# Minibinder mutations against a bacterial carrier domain-containing protein

The target was a carrier domain-containing protein from Bacteria.

Target sequence: MRYAAMPPDFLKEETAMNDATIELESALEDKLRAFLVRLLKLDEDQPLPADADLIQQIGLDSIEAFDAIATLHELLDAVIPENFNPKVVNSIRTLARYVLDAFGDEAARRFVALDLETVTAFDAEEDL

Starting binder sequence: EEEEEEEEEEEEIDEELLERLVDFLVKHFAKRYGIEDLDELYRWIRKKYRPFFRHFPPRRRKRR

Structure prediction before any mutation:
């Protein structure tokens, strides 16, 4: 019933996109996890499930949440929307969903492929 | 004195704490990204950060 009138290559791409989208979301979650570990200087051995509440799991504070969103948008060459919902940063999963919804699959693939060496954490020695 | 109680009144108040955290962000983002227009950066951060300040715990001093 899925629109048999559609071109065959489009139907093939739709089926591949569903499986590829699931794998893309998983890869994006993994990349976002690595992004947070580097940005926030987290312990690489600390478990960080994609659906875990980051406030509870790592003690995410408002500076860290904002830094993550601002840095993410910088890496995506984008601006933070006017009505941005900070609850997007509640977990790696909500963050991955946001990237897919706001920027689409191609941008997400570029992010997954990025080298994170340019991501730098705030230095703890710069406390006020 | 009342220094710790100010942080507990975040729901109505923390404009002073908010301003301090915005200044912190301005300083570090300007340095990290080489931004020279600090007035524009300040206005952008103050606008964008406020919802994060309300939703997530603020960075608190833990001096004991």
């Amino acid at each position: 019933m899925r629109y048999a009138a559609m071109p065959p290559d489009f139907l093939k791409e739709e089926t591949a996109m569903n499986d590829a989208t699931i794998e893309l979301e998983s890869a994006l979650e993994d990349k976002l996890r690595a992004f947070l570990v580097r940005l926030l200087k987290l312990d690489e051995d600390q478990p960080l499930p994609a659906d875990a509440d980051l406030i509870q799991q790592i003690g995410l504070d408002s500076i860290e949440a904002f830094d993550a969103i601002a840095t993410l948008h910088e890496l995506l060459d984008a601006v933070i929307p006017e009505n941005f919902n900070p609850k997007v940063v509640n977990s790696i999963r909500t963050l991955a969903r946001y990237v897919l919804d706001a920027f689409g699959d191609e941008a997400a693939r570029r992010f997954v492929a990025l080298d994170l060496e340019t991501v730098t954490a705030f230095d703890a020695e710069e406390d006020l | 004195e009342e220094e710790e109680e100010e942080e507990e009144e975040e729901e109505e108040i923390d404009e002073e704490l908010l301003e301090r955290l915005v200044d912190f962000l301005v300083k570090h983002f300007a340095k990290r990204y080489g931004i020279e227009d600090l007035d524009e950066l300040y206005r952008w951060i103050r606008k964008k950060y406020r919802p994060f300040f309300r939703h997530f715990p603020p960075r608190r001093r833990k001096r004991r």

All structures and binding outcomes described here were computed, not measured.

## Glutamate in place of Lys48

This mutation was predicted to spare affinity for the target. Lys48, in the binder's second helix, had rested against the target's Phe66 and Ile80 and hydrogen-bonded to the backbone of Ile80 and Pro81. Glutamate kept only the Phe66 contact and put a negative charge near the target's Glu82. That looked unfavorable, so the contacts did not explain the tolerance. The starting design remained the template.

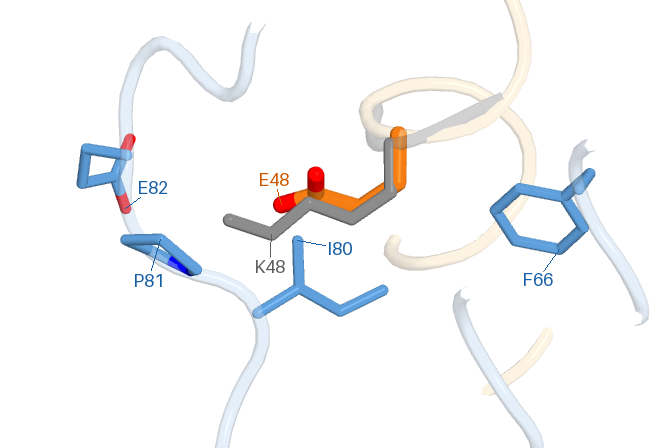
Glutamate in place of Lys48 near Phe66, Ile80, Pro81 and Glu82, with the old side chain gray, the new one orange and the target's residues blue. In every panel, a dashed line is a polar contact in that particular model; a bond that most other predictions lack is treated as absent in the text.

## Aspartate in place of Leu21

For predicted binding, aspartate at position 21 was beneficial. Leu21, in the binder's first helix, had touched the target's Ile63, and aspartate did the same, while the binder's Leu25 lost its own contact with Ile63. An acid is not an obvious partner for isoleucine, and no new interaction accounted for the gain. This mutant became the template.

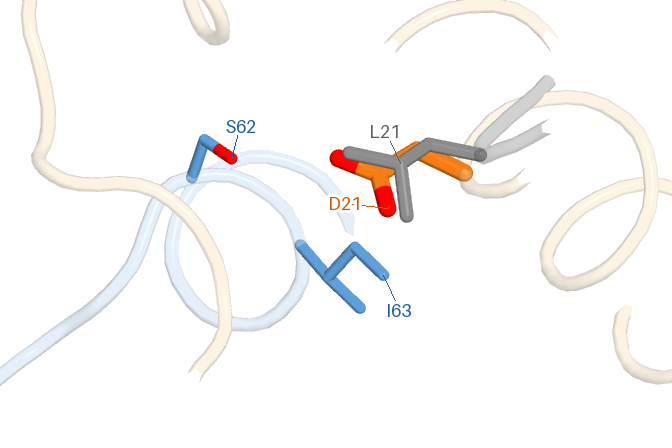
Aspartate in place of Leu21, with the target's Ser62 and Ile63.

## Arginine in place of Asp21

Compared with the new template, arginine here produced looser modelled binding. It retained the contact with the target's Ile63 and also reached Leu128, and the binder's Arg61 gained a salt bridge to the target's Glu64.

However, the binder's Pro57 lost its contact with the target's Ile55 and its backbone hydrogen bond to Ser62, and the binder's Arg59 came away from the target's Asp61. The long side chain may have unsettled the way the binder's C-terminal loop sat. Asp21 stayed.

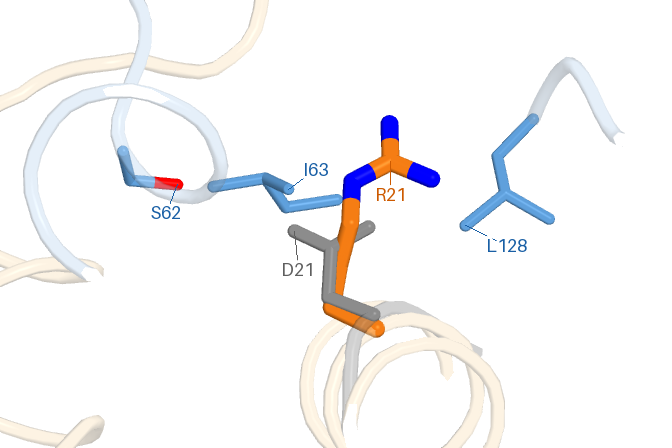
Arginine in place of Asp21, with the target's Ser62, Ile63 and Leu128.

## Threonine in place of His55

Threonine left the binder neither more nor less potent in the prediction. His55, at the end of the second helix, had lain against the target's Pro86 and Lys87 and hydrogen-bonded to Asn90. The smaller threonine reached only Pro86, suggesting that the other interactions were dispensable.

A few contacts elsewhere also disappeared, including the hydrogen bond from the binder's Tyr33 to the target's Thr71, without an evident net cost. The template kept histidine.

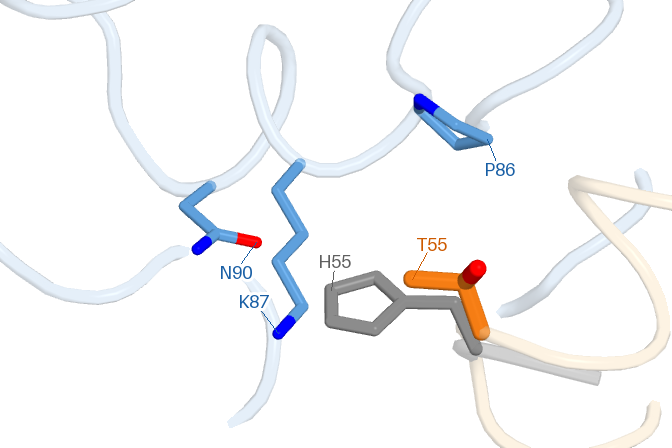
Threonine in place of His55, with the target's Pro86, Lys87 and Asn90.

## Tryptophan in place of Pro51

The computed verdict on tryptophan was a loss. Pro51, in the second helix, had contacted the target's Pro86, and the much larger ring found no additional partner. The binder's Arg59 picked up the target's Phe122, while the Tyr33 hydrogen bond was again absent.

These changes offered no clear explanation. Proline restricts the backbone, so it may have helped shape this part of the helix, and it was retained.

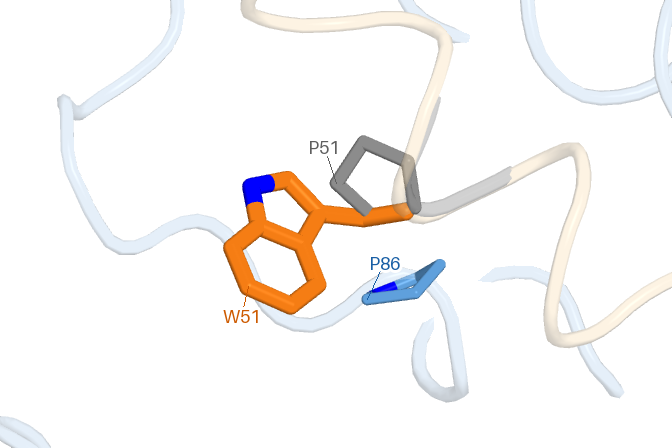
Tryptophan in place of Pro51, with the target's Pro86.

## Methionine in place of Phe24

The methionine mutation was predicted to compromise affinity. From the first helix, Phe24 had bridged the target's Ile63, Phe122 and Leu128. Methionine held on to the aliphatic residues but lost Phe122, and the Tyr33 hydrogen bond was missing too. A flexible chain probably filled this hydrophobic patch less well than a broad phenyl ring. The mutation was not carried forward.

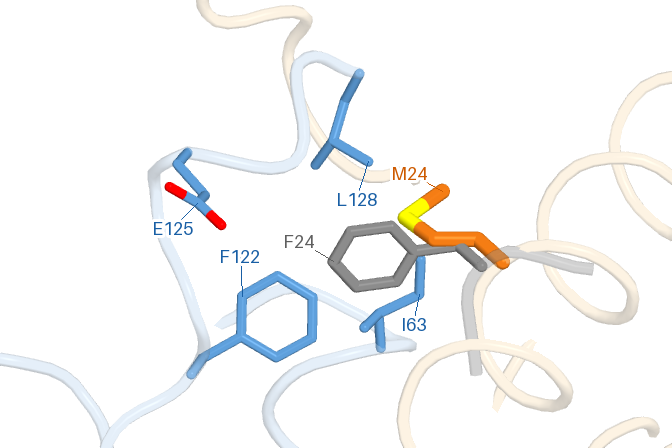
Methionine in place of Phe24, with the target's Ile63, Phe122 and Leu128.

## Tyrosine in place of Trp44

In the model, tyrosine at position 44 was detrimental to binding. Trp44, in the second helix, had nestled against the target's Phe66 and Ile80. Tyrosine lost Phe66 and only grazed Val79 and Ile80. Elsewhere, the binder's Phe24 lost the target's Leu128, and Tyr33 lost its hydrogen bond.

Being aromatic was apparently not enough, as the larger indole seemed necessary to span this surface. Tryptophan stayed in the template.

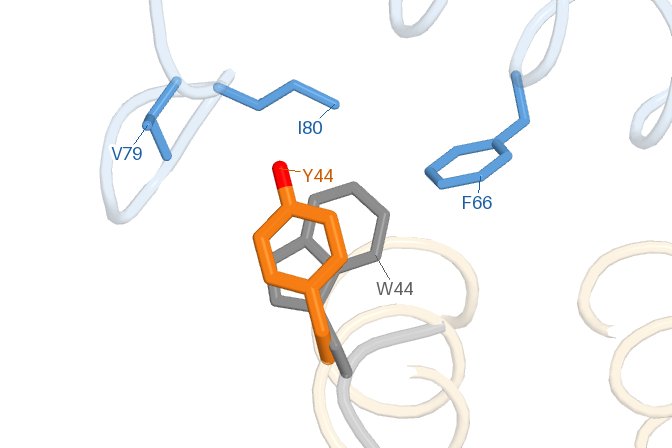
Tyrosine in place of Trp44, with the target's Phe66, Val79 and Ile80.

## Isoleucine in place of Phe56

Isoleucine gave looser predicted binding than the template. Phe56, in the loop after the second helix, had sat among the target's Ile55, Leu60, Asp61, Ser62, Ala65, Pro86 and Val89. Isoleucine reached only Ile55, Asp61 and Ser62, so the shorter, branched chain probably left much of this largely hydrophobic pocket empty.

The binder's His28 gained a hydrogen bond to the target's Asp67, while Tyr33 lost its bond to Thr71. Phenylalanine was kept.

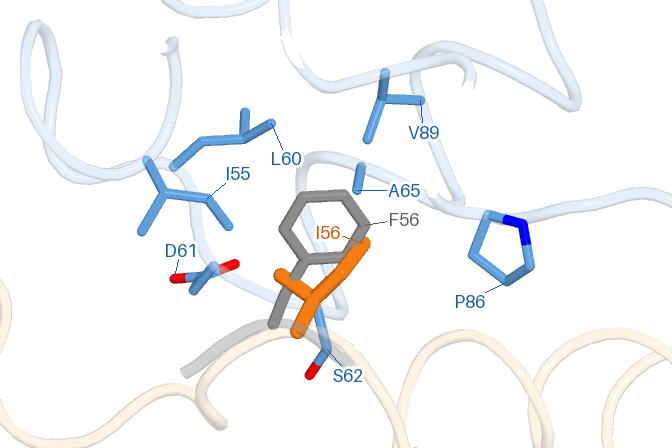
Isoleucine in place of Phe56, with the target's Ile55, Leu60, Asp61, Ser62, Ala65, Pro86 and Val89.

## Glycine in place of Tyr33

Glycine rendered the binder less potent in the calculation. Tyr33, in the first helix, had leaned on the target's Glu74 and hydrogen-bonded to Thr71. Glycine made no lasting contact, and the neighboring binder residue Arg32 lost its hydrogen bond to the backbone of the target's Thr120.

Since the Thr71 bond had also vanished in the neutral Thr55 mutant, lost packing or glycine's tendency to loosen helices seemed a likelier cause. The template was unchanged.

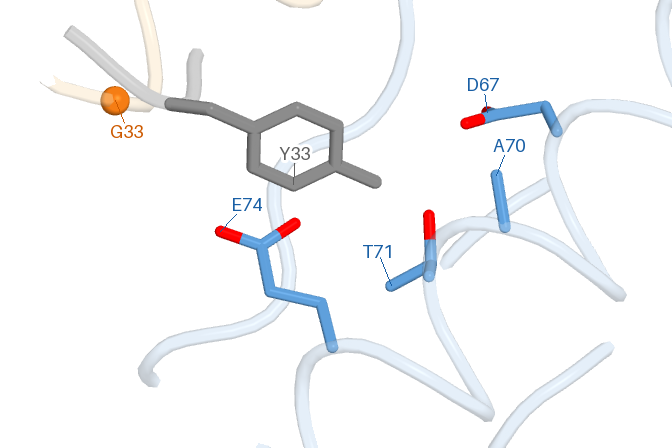
Glycine in place of Tyr33, with the target's Asp67, Ala70, Thr71 and Glu74.

## Glutamine in place of His28

The computed verdict on glutamine was a gain. His28, in the first helix, had rested against the target's Phe122. Glutamine preserved that contact and added a hydrogen bond to the backbone of Asp123, while the binder's Leu25 also came into contact with Phe122.

A flexible amide may have reached that backbone more easily than a histidine ring, helping the helix settle against the target's C-terminal loop. This mutant, carrying Asp21 and Gln28, became the template.

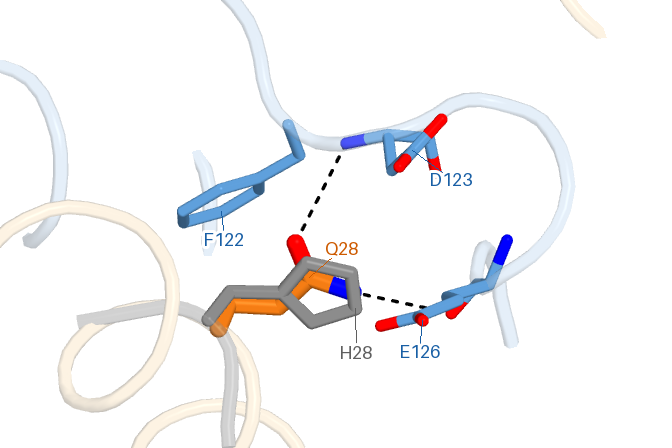
Glutamine in place of His28, with the target's Phe122, Asp123 and Glu126.

## Tyrosine in place of Phe56

This mutation left predicted affinity about where it was. Tyrosine preserved phenylalanine's pocket contacts apart from the target's Asp61. It added hydrogen bonds to the target's Asn90 and to the backbone of Pro86, Val89 and Asn90.

The ring evidently still fitted, but the new bonds may only have repaid the cost of taking a hydroxyl out of water. The template kept Phe56.

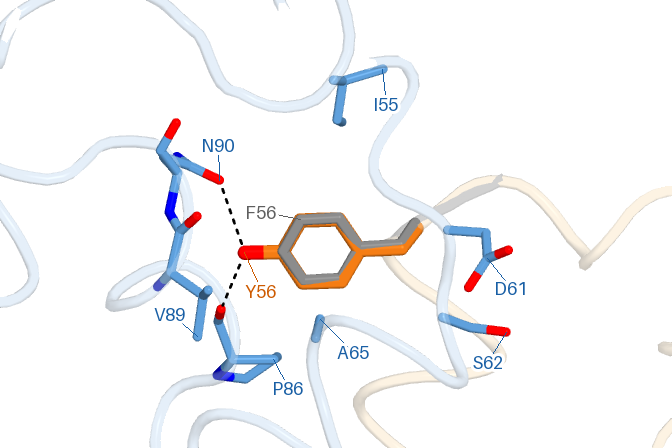
Tyrosine in place of Phe56, with the target's Ile55, Ser62, Ala65, Pro86, Val89 and Asn90.

## Arginine in place of Phe56

For modelled binding, arginine in this pocket was detrimental. It touched the target's Ile55, Ser62, Ala65 and Val89 and hydrogen-bonded to Asn90 and the Val89 backbone, but lost Leu60, Asp61 and Pro86.

Both arginine and isoleucine had thus missed Leu60 and Pro86, which phenylalanine and tyrosine reached. That pointed to a preference for an aromatic ring, and partly burying a charge may have added to the cost. Arginine was not adopted.

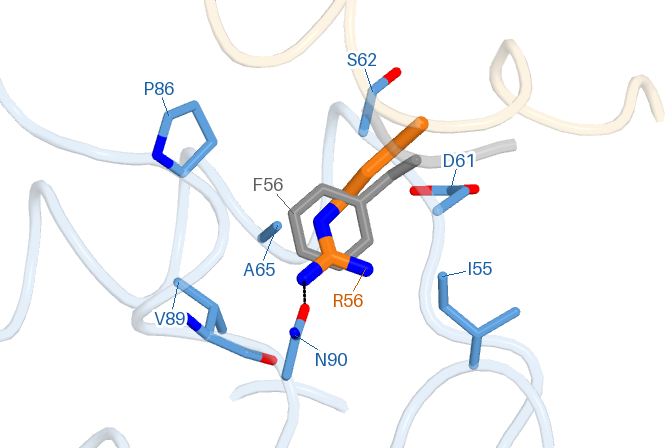
Arginine in place of Phe56, with the target's Ile55, Asp61, Ser62, Ala65, Pro86, Val89 and Asn90.

## Glutamate in place of Lys48, revisited

Against the current template, glutamate produced equivalent predicted binding. Here Lys48 had formed a salt bridge with the target's Glu82, besides touching Phe66 and Ile80 and bonding to the Ile80 and Pro81 backbone. Glutamate once more kept only Phe66.

A neutral result in both backgrounds suggested that the lysine's polar interactions contributed little, perhaps because water competed for them. Lys48 nevertheless stayed.

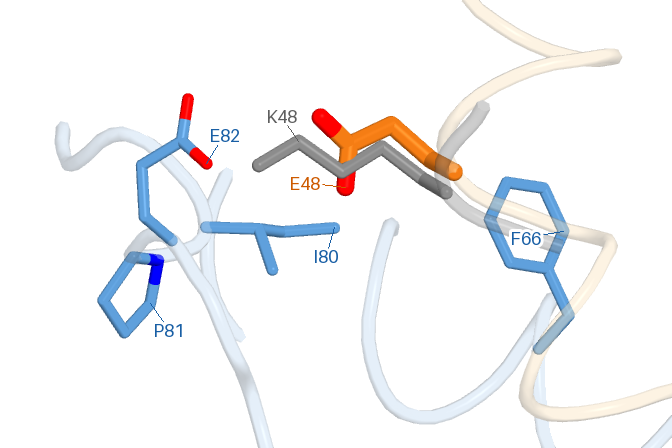
Glutamate in place of Lys48, with the target's Phe66, Ile80, Pro81 and Glu82.

## Methionine in place of Leu25

Methionine made the binder neither more nor less potent in the model. Leu25, in the first helix, had contacted the target's Phe66 and Phe122. Methionine kept Phe66 and exchanged Phe122 for Ile63, while the binder's Gln28 gained a contact with the target's Asp123. Trading one hydrophobic partner for another plausibly balanced out, and leucine remained.

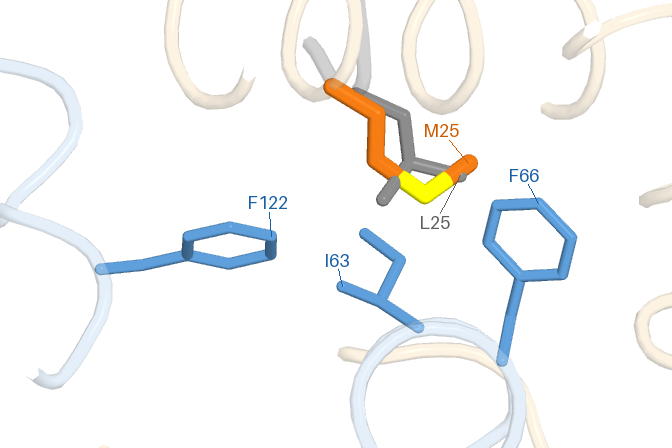
Methionine in place of Leu25, with the target's Ile63, Phe66 and Phe122.

## Isoleucine in place of Arg64

The computed verdict on isoleucine was neutral. Position 64 was the binder's C-terminal residue, and neither side chain made a persistent contact with the target. That probably explained why swapping a charge for a hydrophobic group mattered so little. The template kept arginine.

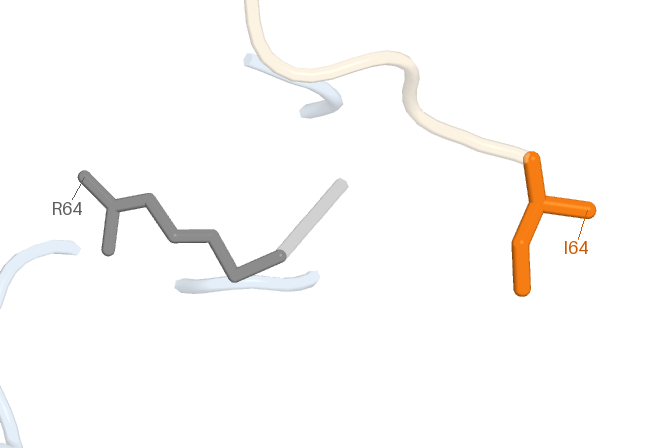
Isoleucine in place of Arg64, with the old binder laid onto the new pose and no target residue close enough to be drawn.

## Histidine in place of Phe24

The histidine mutation was expected to compromise affinity. In this template, Phe24 had touched the target's Ile63, Phe122 and Glu126. Histidine kept Ile63 and Glu126 and added a hydrogen bond to the latter, but lost Phe122.

The binder's Leu25 and Phe29 also parted from Phe122, and Arg32 lost its bond to the target's Thr120 backbone. Since methionine had lost Phe122 as well, the phenyl ring likely helped hold that target residue against the helix. Phe24 was retained.

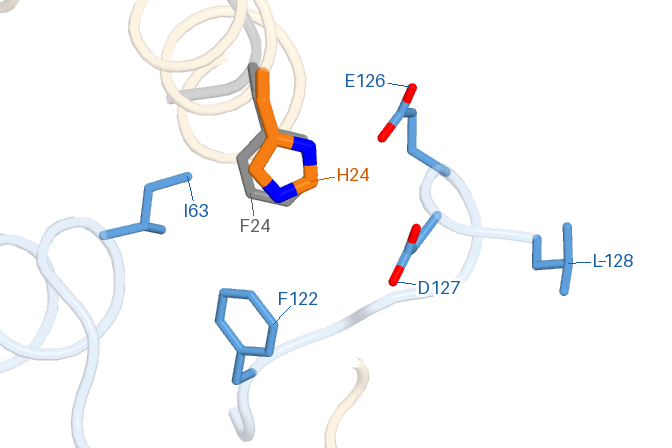
Histidine in place of Phe24, with the target's Ile63, Phe122, Glu126, Asp127 and Leu128.

## The final design

The best design carried aspartate in place of Leu21 and glutamine in place of His28. It was predicted to bind better than the starting design, and its interface was modelled with confidence.

Final binder sequence: EEEEEEEEEEEEIDEELLERDVDFLVKQFAKRYGIEDLDELYRWIRKKYRPFFRHFPPRRRKRR

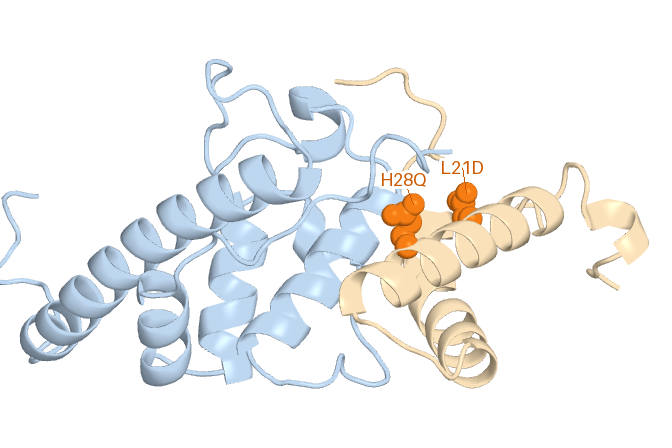
The whole final complex, with the target pale blue, the binder pale orange and the side chains that differ from the start as orange spheres.

## What this target wants from a binder

The predictions favored well-fitted aromatic side chains on the target's hydrophobic surfaces. These were phenylalanine at binder position 24 against Ile63 and Phe122, tryptophan at 44 across Phe66 and Ile80, and phenylalanine or tyrosine at 56 in the pocket lined by Leu60, Ala65, Pro86 and Val89. The binder's Phe29, Ile45, Tyr49 and Phe52 also surrounded the target's Phe66, and its Arg32 paired with the target's Asp67, though none of these was tested.

Among polar residues, the models preferred glutamine at binder position 28, where it could reach the target's Asp123 backbone, and aspartate at 21, for reasons that stayed unclear. They tolerated methionine at 25, glutamate at 48, threonine at 55 and isoleucine at 64.

The predictions disfavored smaller or non-aromatic replacements at 24, 44 and 56, along with glycine at 33, tryptophan at 51 and arginine at 21. Extra hydrogen bonds did not make up for lost aromatic packing, so the results favored preserving that fit before adding polar contacts.